# Mutating an antibody Fv against a LytTR family regulator

The Fv studied here covers a patch of strands, a neighbouring helix and several loops on a LytTR family transcriptional regulator from Flavobacterium. This surface mixes hydrophobic side chains with polar and charged ones.

Target sequence: MKDFPNLYVAQIDNKVVVFGSNLKDFIISLNSVVKNLKPYMFYYRAFKKIDYMEHVAADGRKFYLQRVL

Starting Fv: VH: EVQLVQSGAEVKKPGESLKISCKGSGYTSTILIISWVRQMPGKGLEWMGFILPKKDKTNYAPSFQGQVTISADKSISTAYLQWSSLKASDTAMYYCARVAVYGGYAFFDSWGQGTLVTVSS VL: DIQMTQSPSSLSASVGDRVTITCRASQSINKFLAWYQQKPGKAPKLLIYAASKLQSGVPSRFSGSGSGTDFTLTISSLQPEDFATYYCQQTLIADTTFGQGTKVEIK

Folding the sequences together gives this model.
């Protein structure tokens, strides 16, 4: 019961803006800060292969998305 | 059981520095994020900021940015809250809290006992 | 910033009363809301997370409801140990915020 799945973290300009323990809820929170995200399935498939990605928002800001655990 | 034990009460004068601590015990996965919360006498809870030690990242609430420093020492599972020059308006109770990110949500599931800081001439 | 506004600021109630406390967010926070109880001289204690999920060890007379911007904490039958201050907290984004608190006093 002590094994947590993951910690997802999103950063903008070296500041953490959202975090979550599962991808679905993490994306919901991220949508509150970032417009025009890719569909959930994009991130789901990406995080099966990698723990870190850069994402450019519609306003040109770079987000850094990371699966920490 | 996760426990957060804070350093003892402080009586200080304006202009003095201070560093208070919050030592966690428990499982490694539960010490990913520590928040600090101020409660001025007779007032509500104010979130000050957090530290994510694994990534050496800190966030500050706007009113605390530049006013305090939040840091951590992972080797002893301890977070710190620090002032370079205390003011009388810093008189308050200061809590640390573990941010549990569980079940898809973040919440403060464990709190330290509080550190009372009194700043007076 | 996401602002959290509680009402009422205080209330007086008798043992056995049904007590309702509300919390409003300045923007939709989905269900990313927690409720805390704080007794004088003590650290806050988590009651409810995810708007409606009861934390382990919290009596079933406590319940939470709501989604979006409007949330409610209900105590179905107030007990002597429930006289305390209650805080809501948005947890949608990492820079979390608390409501100003609601003090529940004995009548």

All structures and binding changes are computed predictions, unconfirmed by measurement. Numbering runs sequentially along each chain. Binder residues carry VH or VL, and unprefixed residues belong to the target. Each variant is compared with the parent sequence, the best design so far.

## 1. VH G104->P

What does VH G104->P do in CDR-H3? It is predicted to boost binding and joins the parent sequence. The glycine backbone hydrogen-bonds to S21, whereas proline rests against D25 and bonds through its backbone to S29, both in the helix. VH G103 gains a bond to the S21 backbone, although some packing on F19 and I28 is lost. Proline's rigidity may hold the loop in a useful shape.

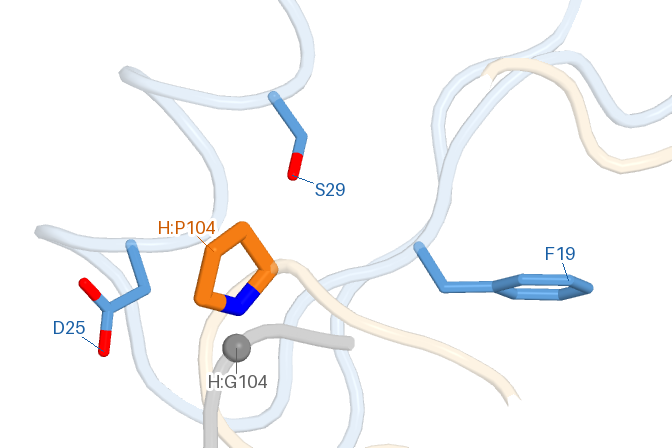
VH G104->P near F19, D25 and S29, with the old residue gray, the new one orange and the target blue. Only one of the repeated predictions is pictured each time, with dashes for its possible hydrogen bonds; the description keeps to bonds found in a majority of the models.

## 2. VH V101->I, VH P104->G, VL F32->L

How do these CDR-H3 and CDR-L1 mutations fare together? The variant ranks lower. Isoleucine keeps valine's contacts with F19, G20 and S21 but loses F4 and L7. Glycine only grazes the helix, and leucine drops a faint contact with S32. Undoing the proline probably contributes.

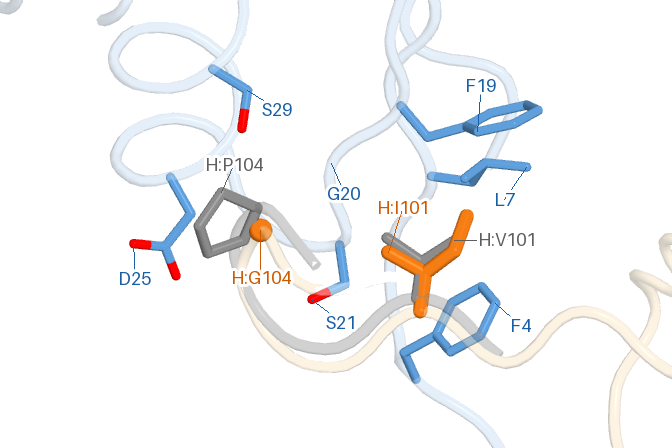
VH V101->I and VH P104->G, with target residues including F19, S21 and D25.

## 3. VH V99->L

Does VH V99->L suit CDR-H3? Predicted affinity is lower. Valine has no lasting target contact, and leucine reaches F19, but VH L32 loses L69 and VH Y102 loses M1. The extra bulk may disturb neighbouring loops.

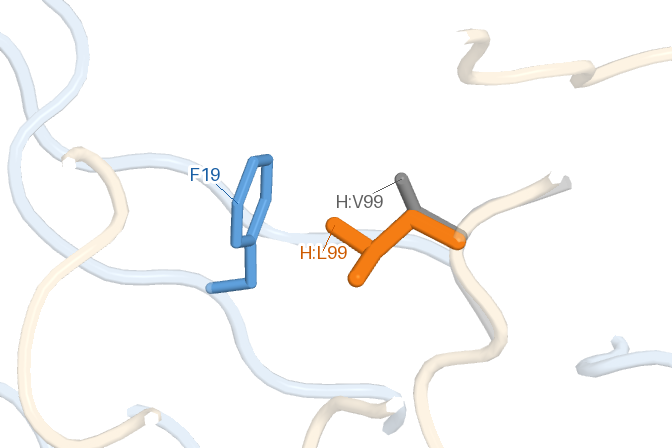
VH V99->L beside F19.

## 4. VH T30->N, VH R98->E, VL A94->M

What follows from these mutations in CDR-H1, CDR-H3 and CDR-L3? They are predicted to be severely damaging. Asparagine adds only a glancing contact with F4, while the charge reversal removes arginine's salt bridge to D3. Methionine adds V18 to alanine's packing partners but loses the backbone hydrogen bond with V17. Either lost bond could matter.

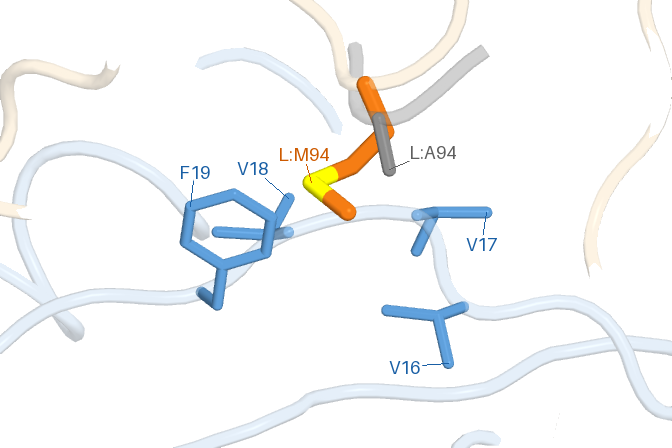
VL A94->M beside V16, V17, V18 and F19.

## 5. VH Y102->I

How does VH Y102->I affect CDR-H3? It is predicted to be tolerated, and the parent sequence stays. Tyrosine lies against M1, whereas isoleucine just brushes S21, suggesting that the M1 contact is worth little.

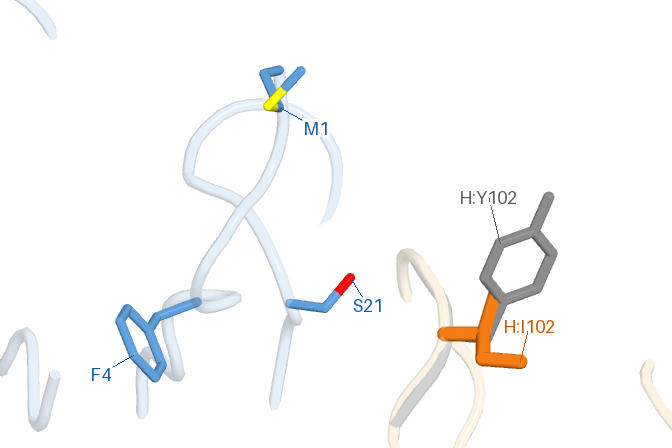
VH Y102->I with M1, F4 and S21.

## 6. VH T30->S, VH L52->I, VH P104->G

What if each VH CDR takes one of these mutations? The variant is predicted to bind worse. Serine, like threonine, makes no stable contact, and isoleucine keeps only V9 among leucine's faint contacts. Glycine trades D25 and S29 for S21, reversing the earlier gain, which plausibly explains the decline.

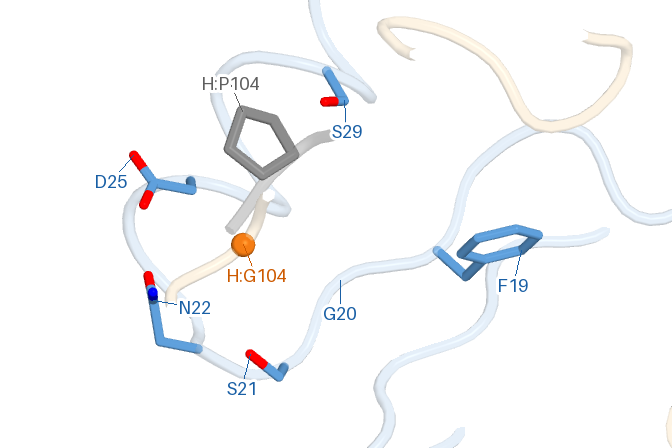
VH P104->G, with target residues including S21, D25 and S29.

## 7. VL D95->E

Is VL D95->E useful in CDR-L3? It is predicted to diminish binding. Aspartate forms a salt bridge with K15, but glutamate finds no steady partner, and the VH Y60 backbone also loses its bond to K15. With charge unchanged, side-chain length appears to matter.

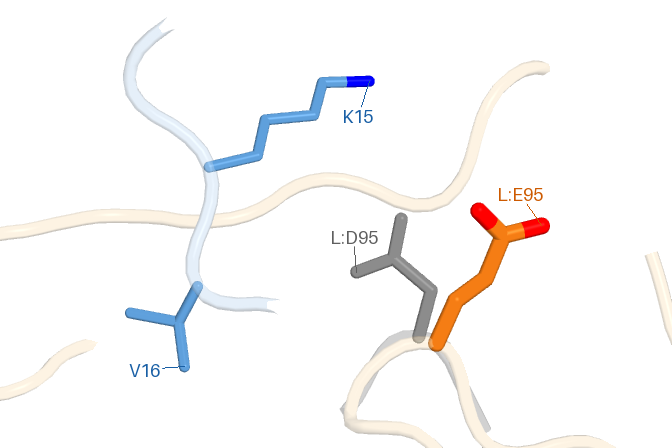
VL D95->E beside K15 and V16.

## 8. VH Y102->R

What does a positive charge from VH Y102->R bring to CDR-H3? Predicted affinity is about the same, and the mutation is not kept. Arginine gives up M1 and skims S21, as isoleucine does, so this position seems permissive.

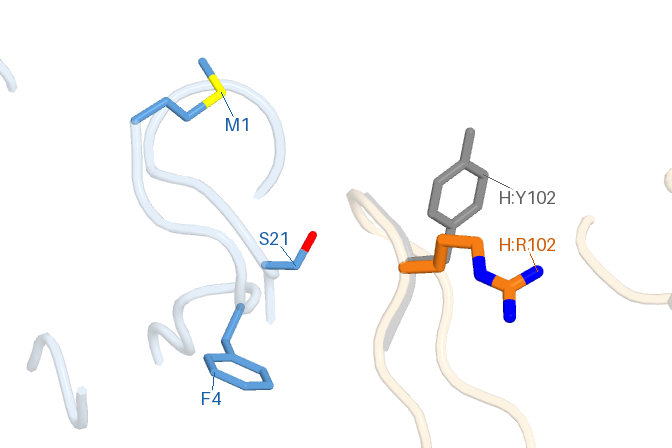
VH Y102->R with M1, F4 and S21.

## 9. VH Y102->F, VH D109->E, VL L92->P

Where does this CDR-H3 and CDR-L3 combination rank? It ranks far lower. Phenylalanine loses M1, neither acidic residue engages the target, and proline loses leucine's light contacts with V17, V18 and S32. These small losses explain little, though proline might distort CDR-L3.

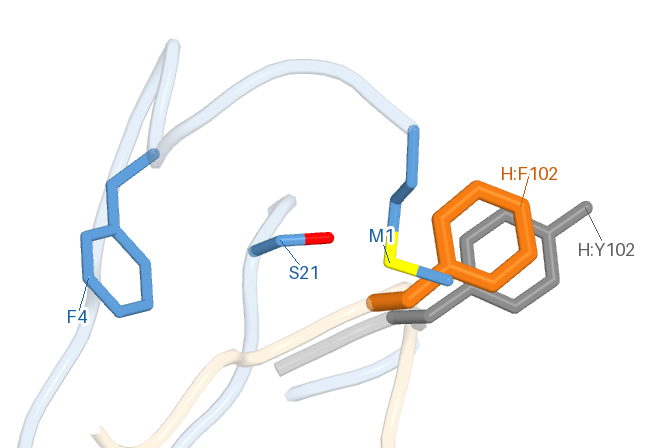
VH Y102->F with M1, F4 and S21.

## 10. VH G103->N

What happens when VH G103->N adds a side chain to CDR-H3? The variant ranks about level, so glycine stays. One backbone bond to S21 persists, but the backbone-to-backbone bond goes. The Fv shifts, and new contacts with P5, N14 and V16 may compensate.

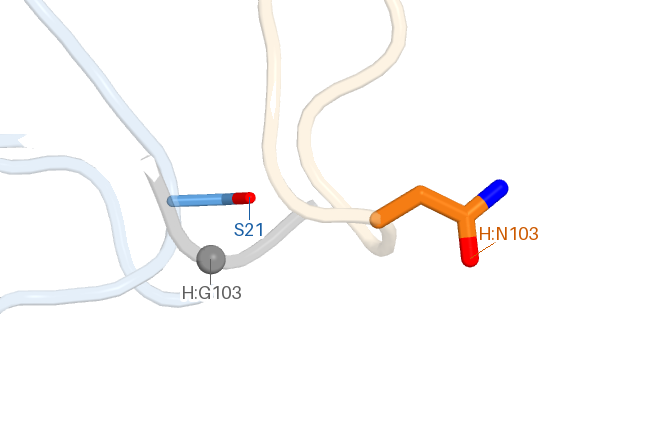
VH G103->N beside S21.

## 11. VH F50->S, VH K57->R, VH Y102->F

How does the Fv respond to these CDR-H2 and CDR-H3 mutations? It is predicted to bind far worse. In the parent sequence, VH F50 covers V16 and F19, VH K57 hydrogen-bonds to Q11, and VH Y102 meets M1. The variant cannot be placed reliably, so its contacts are unknown. Losing the VH F50 ring is one plausible cause.

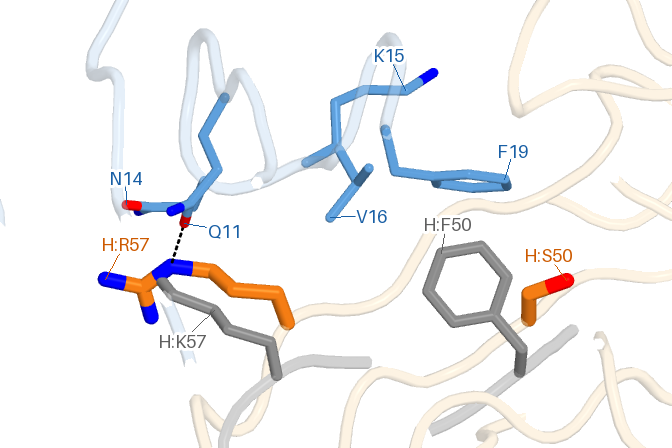
VH K57->R and VH F50->S, with target residues including Q11, V16 and F19.

## 12. VH L52->E, VH K54->A, VH P104->G

What comes of pairing these CDR-H2 mutations with glycine in CDR-H3? Predicted affinity is much lower. Glutamate replaces a lightly touching leucine and puts charge near hydrophobic L7. Alanine loses lysine's packing against V68 and L69, glycine exchanges the helix for S21, and the pose moves. Any of these could contribute.

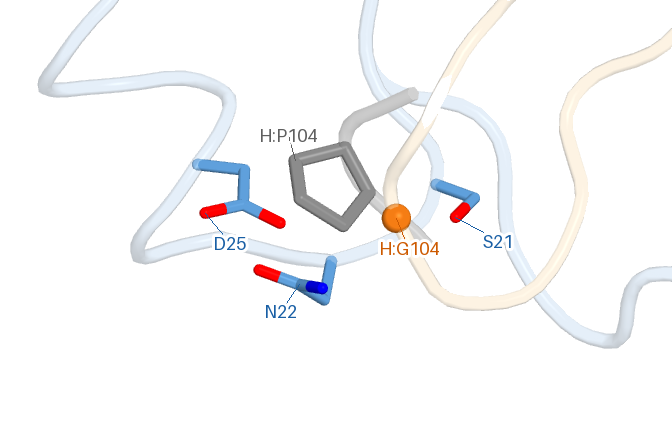
VH P104->G with S21, N22 and D25.

## 13. VH I33->M, VH K57->N, VL L92->Q

Do these mutations in CDR-H1, CDR-H2 and CDR-L3 help? Together they are predicted to be damaging. Methionine retains L7 but loses F19. Asparagine preserves the Q11 hydrogen bond without lysine's packing, and glutamine, like leucine, makes only marginal contact. Reduced hydrophobic packing may be responsible.

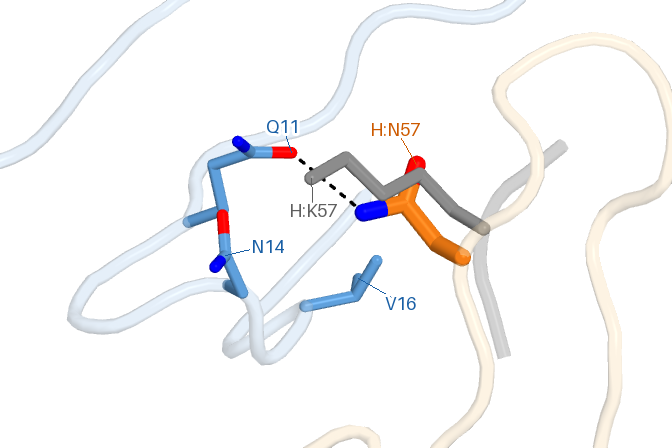
VH K57->N with Q11, N14 and V16.

## 14. VH F107->H

Does VH F107->H matter in CDR-H3? It is predicted to be neutral and is not carried forward. Neither ring holds a target contact, which may explain the tolerance.

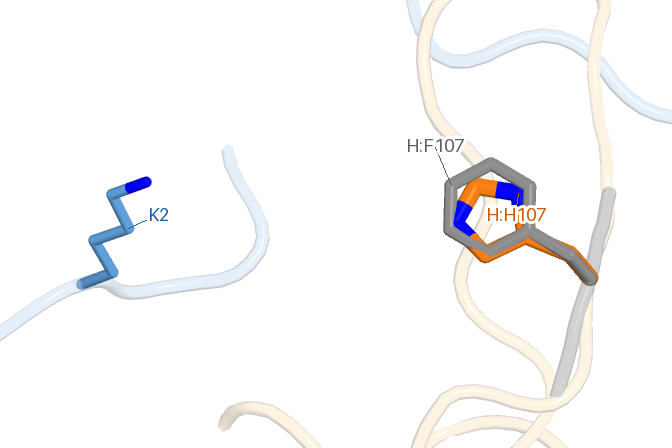
VH F107->H with K2.

## 15. VH N59->H

What is the effect of VH N59->H in CDR-H2? It is predicted to diminish binding sharply. Asparagine fits against K15 and V16 and hydrogen-bonds to the V16 backbone. No trustworthy pose emerges for histidine, whose larger ring may be unable to reproduce that fit.

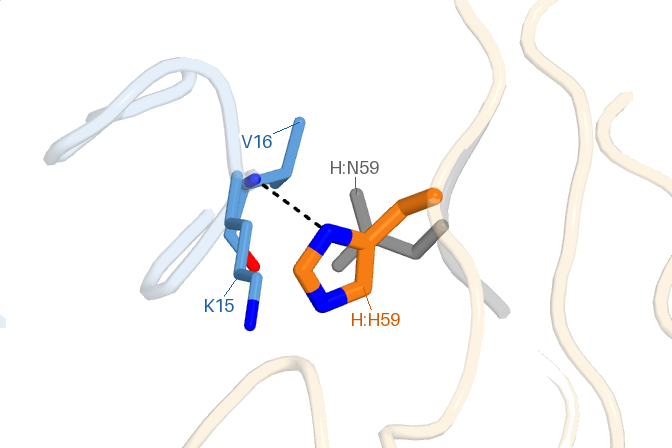
VH N59->H with K15 and V16.

## 16. VH K57->Q, VH T58->I, VH A106->T

How does this set of CDR-H2 and CDR-H3 mutations compare? It is predicted to be advantageous, and all three are kept. Glutamine preserves the Q11 hydrogen bond while its packing moves from Q11 to V16. Isoleucine brushes N14, where the old threonine has no stable contact. VH T106 turns alanine's faint touch on F19 into packing, and VL L92 gains V33. No single mutation can be credited.

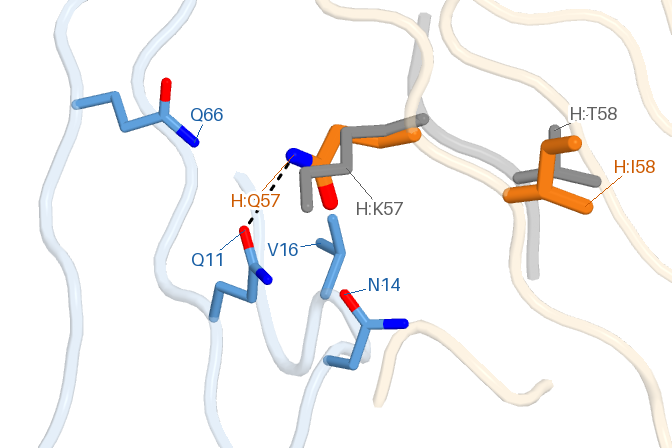
VH K57->Q and VH T58->I with Q11, N14, V16 and Q66.

## What the target wants from a binder

The best design carries VH K57->Q, VH T58->I, VH G104->P and VH A106->T. It ranks far higher than the start, with a confidently modelled interface.

Final Fv: VH: EVQLVQSGAEVKKPGESLKISCKGSGYTSTILIISWVRQMPGKGLEWMGFILPKKDQINYAPSFQGQVTISADKSISTAYLQWSSLKASDTAMYYCARVAVYGPYTFFDSWGQGTLVTVSS VL: DIQMTQSPSSLSASVGDRVTITCRASQSINKFLAWYQQKPGKAPKLLIYAASKLQSGVPSRFSGSGSGTDFTLTISSLQPEDFATYYCQQTLIADTTFGQGTKVEIK

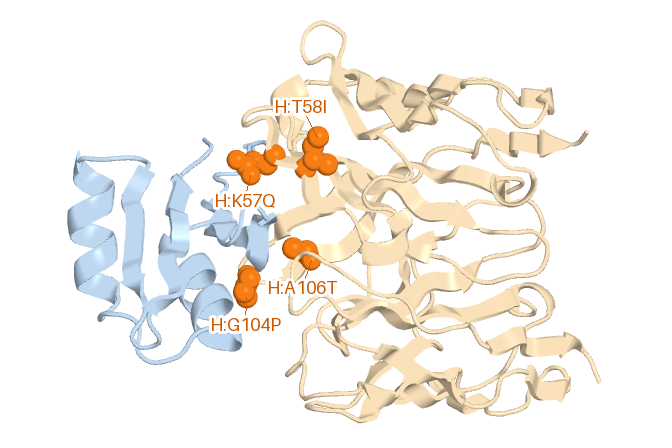
The final complex, with the target pale blue, the binder pale orange and mutated side chains as orange spheres.

The predictions favor nonpolar packing around F19, supplied by VH I33, VH F50, VH V101, VH T106 and VL A94. Along the strands they favor closely fitted polar contacts: asparagine at VH 59 for the V16 backbone, the short acid VL D95 for K15, a hydrogen-bonding side chain at VH 57 for Q11, and backbone pairing between small VL A94 and V17. Proline at VH 104 suits the helix, while VH K54 reaches V68 and L69.

VH 102, VH 103 and VH 107 tolerate the single mutations tried. The predictions argue against enlarging VH N59, VH V99 or VL D95, or restoring glycine at VH 104. Serine at VH 50, glutamate at VH 52 or VH 98, and proline at VL 92 also look risky, although each appears only alongside other mutations.